Q: The target is the bacterial protein YjcQ: MTNKEFILDSLIDDDEAFTQILEYFKLAAEIKISPLELKKMLNEMVEEGYLFINYAWKTERDEYPYSLTEKGRIAWNNIQNKNSNRNN

The starting minibinder is: LTSEQEFQAQRLIFRIVKILVKLVPPPVIKRVVKKIREIVAKNPEKNLKRLEELLKKLEEAEKKSPEEALEVAKELIEEVEKMHEEEQQ

The two are predicted to dock like this:
């Protein structure tokens, strides 16, 4: 699972802010990501149209969360189907 | 492990961690994750199936109450420890 795939997985069920996503990487991923690297990837994914920053509310940590766009949800569904599918 | 099993394992770990961060301290989470990786490495088909069952129970408990979620989280941690001990024999 790539770092971009982890970001999609962290957001598929709920909107999450930067520090929450960073915490998930620290606890659950084998490869450590720096805060700078994570921020860069989130910005790239926003520019690519997979995510947007939801300014309508702030988390309990006083941060605006990221949300998946429809493009982001489709991308995750394709990744999940590819990895759970037994077809050659 | 196959690519599919590695993906399934990592996704299970993320789903578990998303709930446990609300309930138990980070050192407990890190120990549980390490043990999950070790048991999946030894017997992936059996242990991934059991972990999915534990995760679904934990997810259902979270929807009910924080108190029930904590109790099921403790049960999950204990079961992971038991599964880990079984794989050491």
């Amino acid at each position: 699972m790539t770092n971009k795939e982890f970001i999609l997985d962290s957001l598929i069920d709920d909107d999450e802010a930067f520090t929450q996503i960073l915490e998930y990487f620290k606890l659950a991923a084998e490869i450590k990501i720096s805060p700078l690297e994570l921020k860069k990837m989130l910005n790239e994914m926003v520019e690519e149209g997979y995510l947007f920053i939801n300014y309508a509310w702030k988390t309990e940590r006083d941060e605006y969360p990221y949300s998946l766009t429809e493009k982001g949800r489709i991308a995750w569904n394709n990744i999940q189907n590819k990895n759970s599918n037994r077809n050659n | 492990l196959t690519s599919e099993q590695e993906f399934q394992a990592q996704r299970l770990i993320f789903r578990i961690v998303k709930i446990l961060v609300k309930l138990v301290p980070p050192p407990v989470i890190k120990r549980v994750v390490k043990k999950i990786r070790e048991i999946v490495a030894k017997n992936p088909e059996k242990n991934l199936k059991r972990l999915e069952e534990l995760l679904k129970k934990l997810e259902e408990a979270e929807k009910k109450s924080p108190e029930e979620a904590l109790e099921v989280a403790k049960e999950l941690i204990e079961e992971v420890e038991k599964m880990h001990e079984e794989e050491q024999q």

A: All structures and effects on binding here are computed predictions, presumably reasonable guesses but not measurements.

Q: The first design has glutamine in place of Glu4 and threonine in place of Lys18. Binder Glu4 rests against target Ser84, while Lys18 hydrogen-bonds to the backbone of target Asp9 and touches Ser10 and Tyr24. What happens?

A: Predicted affinity decreases sharply, and no reliable complex emerges. Threonine may be too short to reach lysine's partners, though either mutation could be responsible.

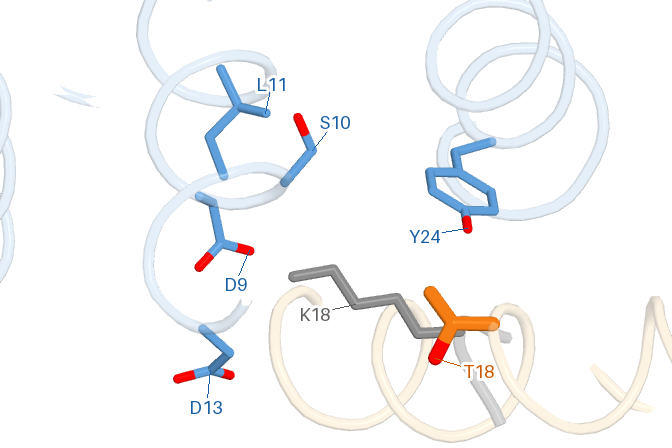
Threonine (orange) in place of Lys18 (gray), near target Asp9, Ser10 and Tyr24 (blue). Throughout, dashed lines are the polar contacts of just the one model drawn; the discussion ignores those that don't recur across predictions.

Q: What about tyrosine in place of Glu4, leucine in place of Gln10 and glycine in place of Arg37? Gln10 touches target Met1 and Phe6, Arg37 forms a salt bridge with target Glu30, and both hydrogen-bond to the target's Ala28 backbone.

A: This is predicted to weaken binding greatly, leaving the placement uncertain. Neither leucine nor glycine has a side chain that can hydrogen-bond, a plausible cost.

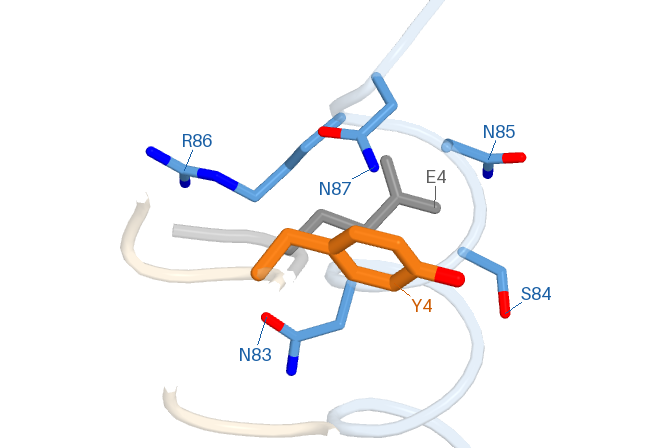
Tyrosine in place of Glu4, near target Asn83, Ser84 and Asn85.

Q: In the binder's first helix, Phe14 contacts target Phe6, Asp9, Tyr24 and Ala28, and Val17 contacts target Leu27 and Ala28. Suppose methionine goes in place of Phe14 and histidine in place of Val17?

A: Predicted affinity decreases, with no dependable binding arrangement. Polar histidine may suit the leucine and alanine poorly, but methionine's part is unknown.

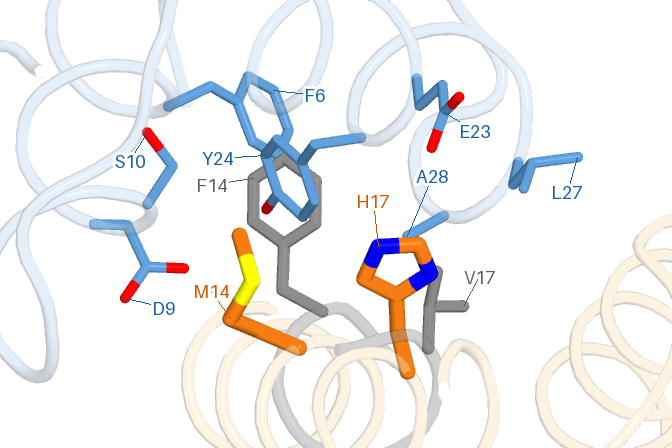
Methionine in place of Phe14 and histidine in place of Val17, near target Phe6, Tyr24 and Leu27.

Q: And asparagine in place of Glu4, phenylalanine in place of Val17 and lysine in place of Ile29? Ile29, in the second helix, shares target Leu27 with Val17.

A: Predicted affinity decreases steeply, and the complex is unresolved. A bulky ring and a charge may both disturb the hydrophobic fit around that leucine.

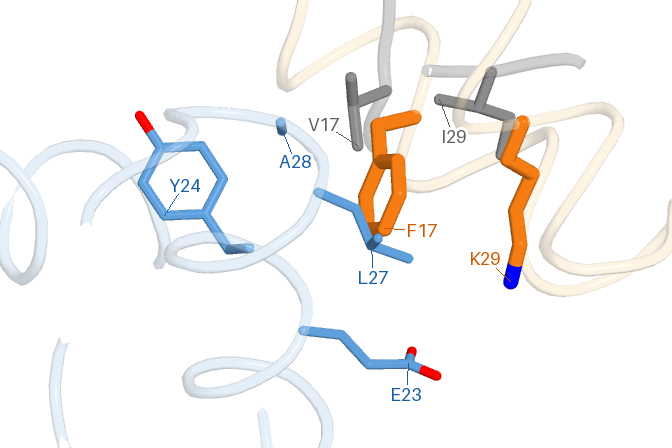
Phenylalanine in place of Val17 and lysine in place of Ile29, near target Leu27 and Ala28.

Q: Consider asparagine in place of Thr2, serine in place of Glu4 and serine in place of Pro27. Of these, only Glu4 steadily touches the target, at Ser84.

A: They are predicted to strengthen binding, and this design becomes the baseline. Ser4 hydrogen-bonds to target Asn85 and the Asn83 backbone. That may help, although the other two mutations, which make no steady contact, could act indirectly.

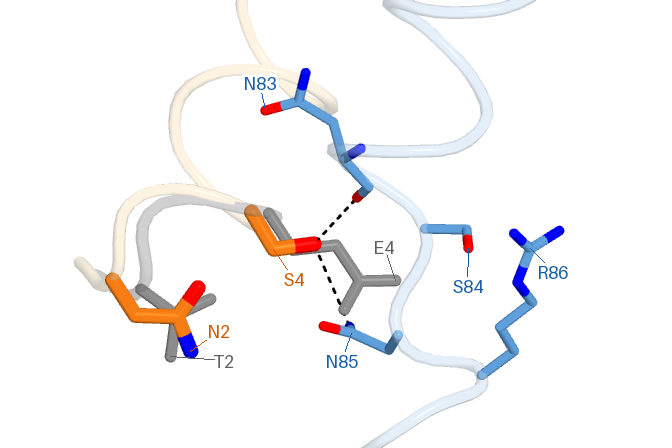
Serine in place of Glu4 and asparagine in place of Thr2, near target Asn83 and Asn85.

Q: How about tyrosine in place of Phe7, lysine in place of Arg11 and arginine in place of Lys18? Phe7 nestles among target Met1, Trp76, Ile79, Gln80 and Asn83. Arg11 lies against target Trp76 and pairs with Asp9, while Lys18 now forms salt bridges with target Asp9 and Asp13.

A: Conservative as they look, they are predicted to weaken binding severely, with no trustworthy placement. Perhaps tyrosine's hydroxyl fits poorly, or lysine cannot mimic arginine's flat, charged tip.

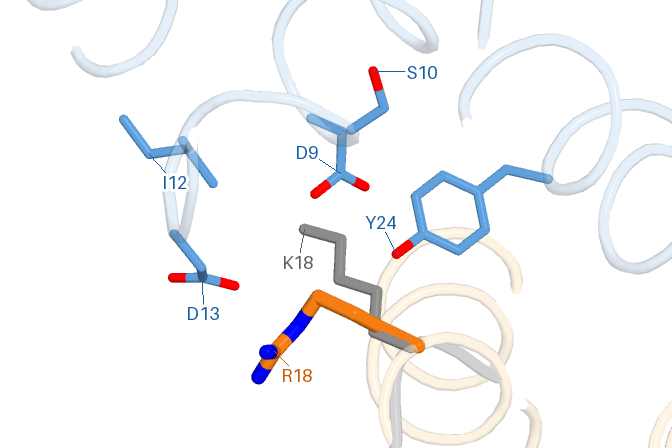
Arginine in place of Lys18, overlaid on the earlier design's pose, near target Asp9, Asp13 and Tyr24.

Q: Take leucine in place of Ser4, tyrosine in place of Phe7 and serine in place of Arg37, at residues that contact target Asn83, Trp76 and Glu30, respectively.

A: Predicted affinity decreases greatly, and the docking is uncertain. Tyr7 recurs, which casts suspicion on it, but serine is also probably too short to do Arg37's job.

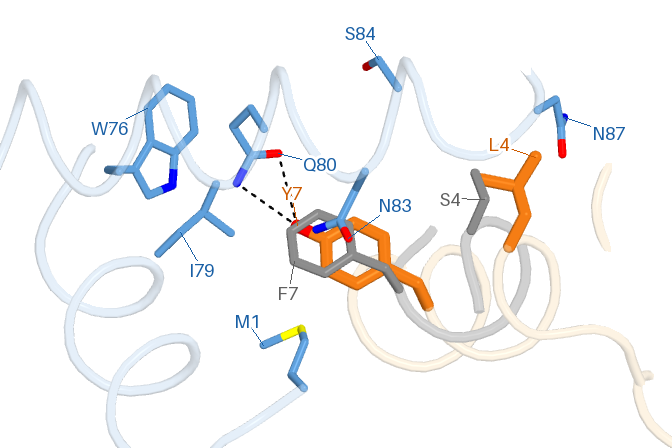
Tyrosine in place of Phe7 and leucine in place of Ser4, near target Trp76, Ile79 and Asn83.

Q: What of leucine in place of Phe7, glycine in place of Phe14 and valine in place of Ile29? The old residues cover target Trp76, Tyr24 and Leu27, respectively.

A: The set is predicted to weaken binding drastically, and no convincing complex forms. All three shrink, probably leaving gaps, and glycine also tends to destabilize helices.

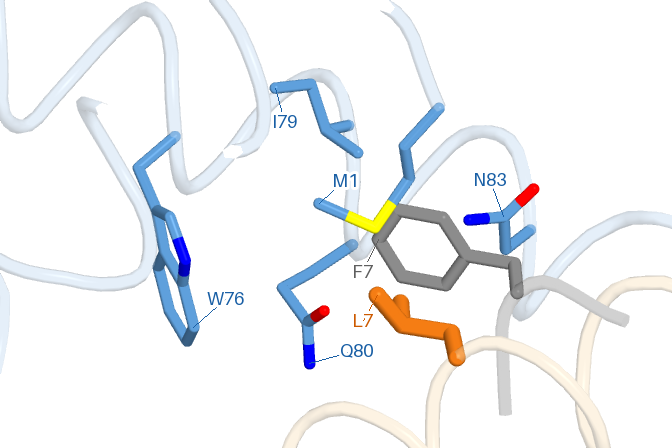
Leucine in place of Phe7, near target Met1, Trp76 and Ile79.

Q: Next come lysine in place of Ser4, lysine in place of Arg37 and phenylalanine in place of Leu76. Ser4 and Arg37 hydrogen-bond to the target backbone at Asn83 and Ala28; binder Leu76, in the fourth helix, has no steady target contact.

A: Predicted affinity decreases heavily, without a reliable pose. Lysine keeps arginine's charge but may miss its hydrogen-bond geometry, and Phe76 could disturb the binder's own fold.

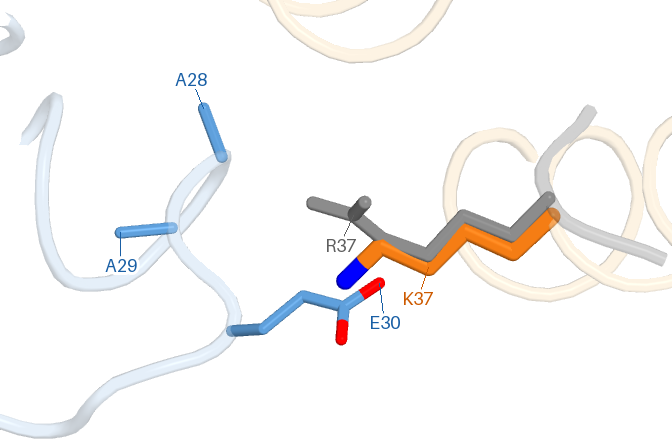
Lysine in place of Arg37, near target Ala28, Ala29 and Glu30.

Q: What about leucine in place of Phe14 and serine in place of Pro26? Phe14 currently contacts target Phe6, Asp9, Ser10 and Tyr24, while Pro26 only grazes target Leu27.

A: Predicted affinity increases greatly, making this the baseline. Both new residues keep the old partners. Binder Gln10 gains contact with target Phe6, and Lys18 shifts its backbone hydrogen bond from target Asp9 to Ser10 and trades Asp13 for Asp14. Leucine may let the helix settle better, though Ser26 could contribute.

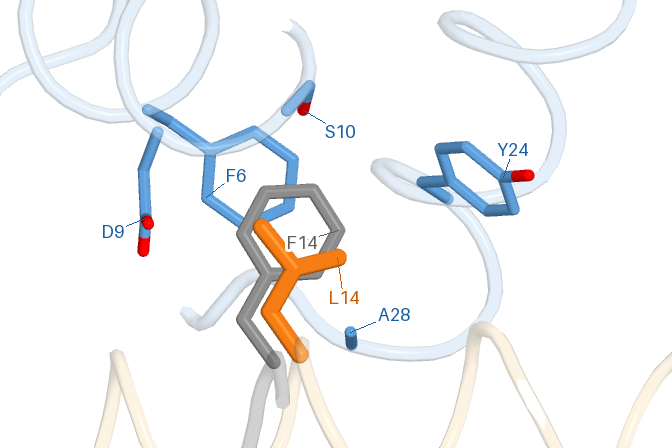
Leucine in place of Phe14, near target Phe6, Asp9, Ser10 and Tyr24.

Q: And glutamate in place of Lys30, valine in place of Lys64 and tyrosine in place of Pro66? Lys30 leans on target Leu27; the others have no steady target contact.

A: Together they are predicted to strengthen binding, and all join the baseline. Binder Glu30 still touches target Leu27, and the other two remain off the interface. Lys18 regains contact with target Ser10 but loses its Asp14 salt bridge. The contacts do not explain the gain.

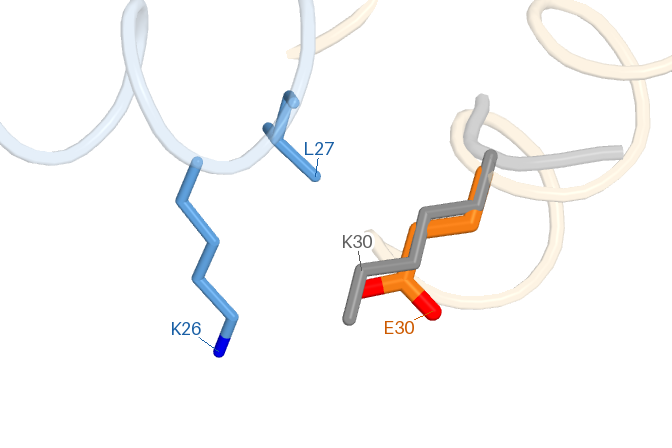
Glutamate in place of Lys30, near target Lys26 and Leu27.

Q: Suppose we have arginine in place of Phe7, phenylalanine in place of Leu14 and histidine in place of Arg37, where the baseline contacts target Trp76, Tyr24 and Ala28, respectively?

A: Predicted affinity decreases sharply. Arg7 bonds with target Asp9 and Gln80 but leaves Trp76 and Ile79, and binder Arg11 switches from target Asp9 to Asp13. Phe14 keeps leucine's partners, while His37 loses the backbone hydrogen bond. New polar contacts apparently cannot repay these losses.

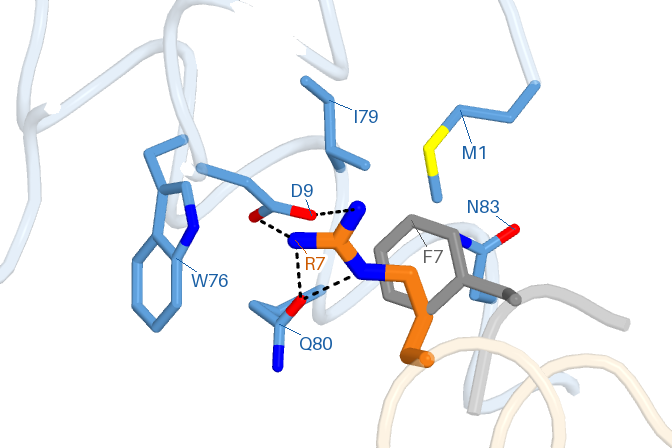
Arginine in place of Phe7, near target Asp9, Trp76 and Gln80.

Q: How about lysine in place of Ser3, glutamate in place of Ser4 and lysine in place of Glu30? Ser3 brushes target Asn83, Ser4 hydrogen-bonds to its backbone, and binder Glu30 touches target Leu27.

A: Predicted affinity is about unchanged, so the baseline stays. Glu4 lies against target Asn83, Ser84 and Asn85 without the hydrogen bond, and both lysines keep the old contacts. Unless effects cancel, neither Ser4 nor binder Glu30 seems essential.

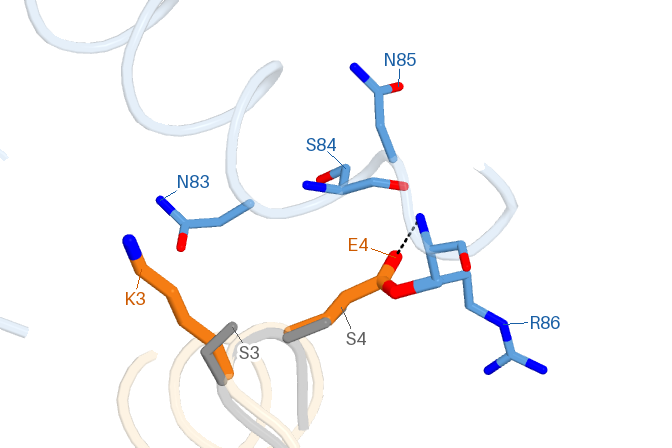
Glutamate in place of Ser4 and lysine in place of Ser3, near target Asn83, Ser84 and Asn85.

Q: Now take glycine in place of Ser4, tyrosine in place of Glu6 and phenylalanine in place of Leu14. Ser4 bonds to target Asn83, Glu6 has no steady partner, and Leu14 sits against target Phe6, Asp9, Ser10 and Tyr24.

A: These are predicted to weaken binding greatly. Gly4 hardly reaches the target, although Tyr6 hydrogen-bonds to target Glu30. Phe14 trades target Ser10 for Ala28, and Lys18 returns to target Asp9 and Asp13. The ring may undo the earlier settling, or glycine may fray the helix.

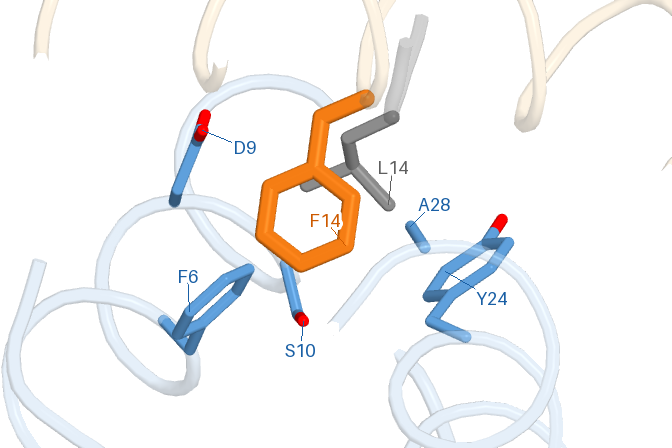
Phenylalanine in place of Leu14, near target Phe6, Tyr24 and Ala28.

Q: What about isoleucine in place of Phe7 and tyrosine in place of Lys18? Phe7 occupies the target's Trp76 patch. Lys18 touches target Tyr24, hydrogen-bonds to the Ser10 backbone and pairs with Glu16.

A: Predicted affinity decreases steeply, with no credible placement. Tyrosine cannot form the salt bridge, and isoleucine probably covers the patch less well than a flat ring.

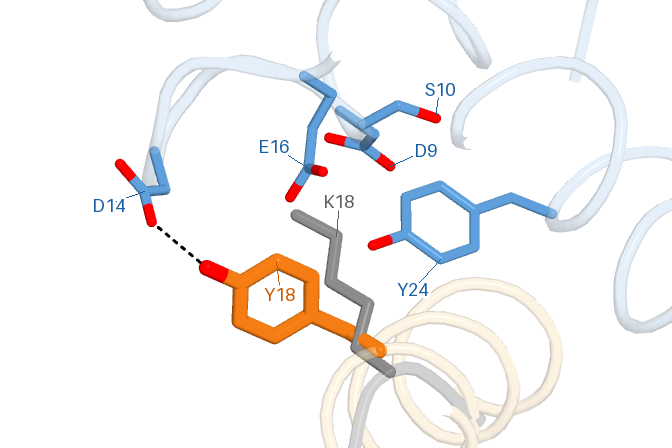
Tyrosine in place of Lys18, near target Ser10, Glu16 and Tyr24.

Q: And phenylalanine in place of Ile13, phenylalanine in place of Glu30 and histidine in place of Arg37? Ile13 and Arg37 meet target Ala28, Arg37 also touches target Glu30, and binder Glu30 contacts target Leu27.

A: The combination is predicted to weaken binding considerably. All three new side chains only skim their partners, and the hydrogen bond from position 37 disappears. Rigid rings may fit this edge poorly.

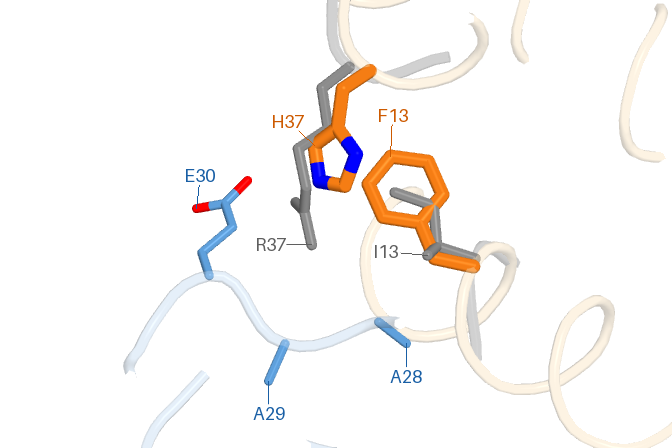
Histidine in place of Arg37 and phenylalanine in place of Ile13, near target Ala28 and Glu30.

Q: Consider serine in place of Arg11 and arginine in place of Lys18. Their current salt bridges are with target Asp9 and Glu16, respectively, and Arg11 also lies against target Trp76.

A: Predicted affinity decreases. Ser11 hydrogen-bonds to target Asp9, while Arg18 keeps the Ser10 backbone bond and pairs with target Asp13. Both position 11 and Phe7 lose target Trp76, suggesting that Arg11 supports that packing as well as supplying charge.

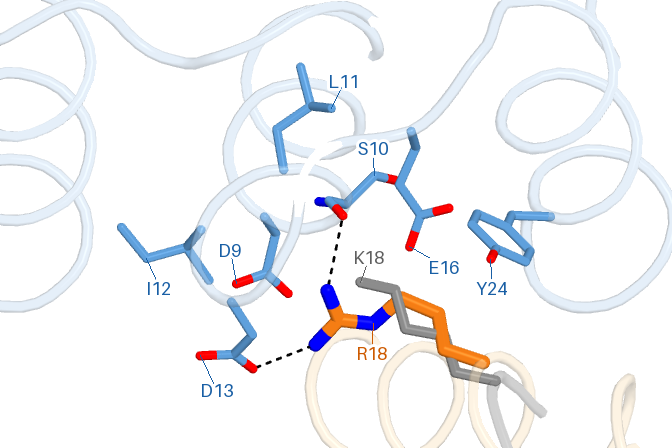
Arginine in place of Lys18, near target Ser10, Asp13 and Glu16.

Q: What of asparagine in place of Phe7, asparagine in place of Val21 and methionine in place of Glu30? Phe7 covers the target's Trp76 patch, Val21 touches target Glu23, and binder Glu30 meets target Leu27.

A: Predicted affinity decreases greatly. Asn21 hydrogen-bonds to target Glu23 and touches Leu27, but Met30 and Asn7 make only glancing contacts, and Leu14 loses target Phe6. Emptying the hydrophobic patch is the likeliest cause.

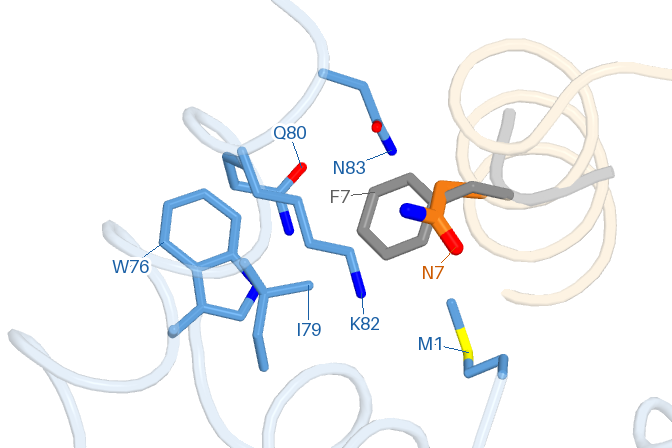
Asparagine in place of Phe7, near target Met1, Trp76 and Asn83.

Q: Which design is best overall?

A: The baseline, whose predicted affinity is far above the starting design's. It carries Asn2, Ser4, Leu14, Ser26, Ser27, Glu30, Val64 and Tyr66: LNSSQEFQAQRLILRIVKILVKLVPSSVIERVVKKIREIVAKNPEKNLKRLEELLKKLEEAEKVSYEEALEVAKELIEEVEKMHEEEQQ

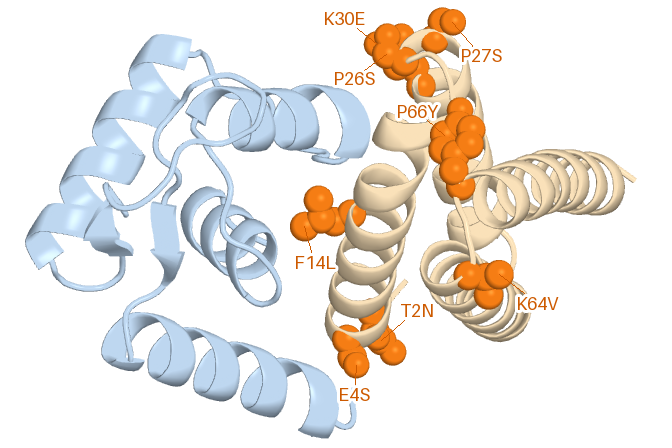
The final complex, with the target pale blue, the binder pale orange and mutated side chains as orange spheres.

Q: So what does this target want from a binder?

A: The predictions favor a first helix that presents Phe7 to target Met1, Trp76 and Ile79, and Leu14 to target Phe6 and Tyr24. Modest hydrophobic side chains at binder positions 13, 17 and 29 cover target Leu27 and Ala28.

Around these, they favor long polar side chains: Arg11 for target Asp9 and Trp76, Lys18 for the target's Ser10 backbone and nearby acids, and Gln10 and Arg37 for the target's Ala28 backbone. Binder position 4 appears to accept serine or glutamate, and position 30 either charge.

The predictions argue against replacing Phe7, Arg11, Lys18 or Arg37, even conservatively, against large rings at positions 13, 14 and 17, and against trading hydrophobic packing for new polar bonds. Since every design combines mutations, each of these single-position preferences remains an inference.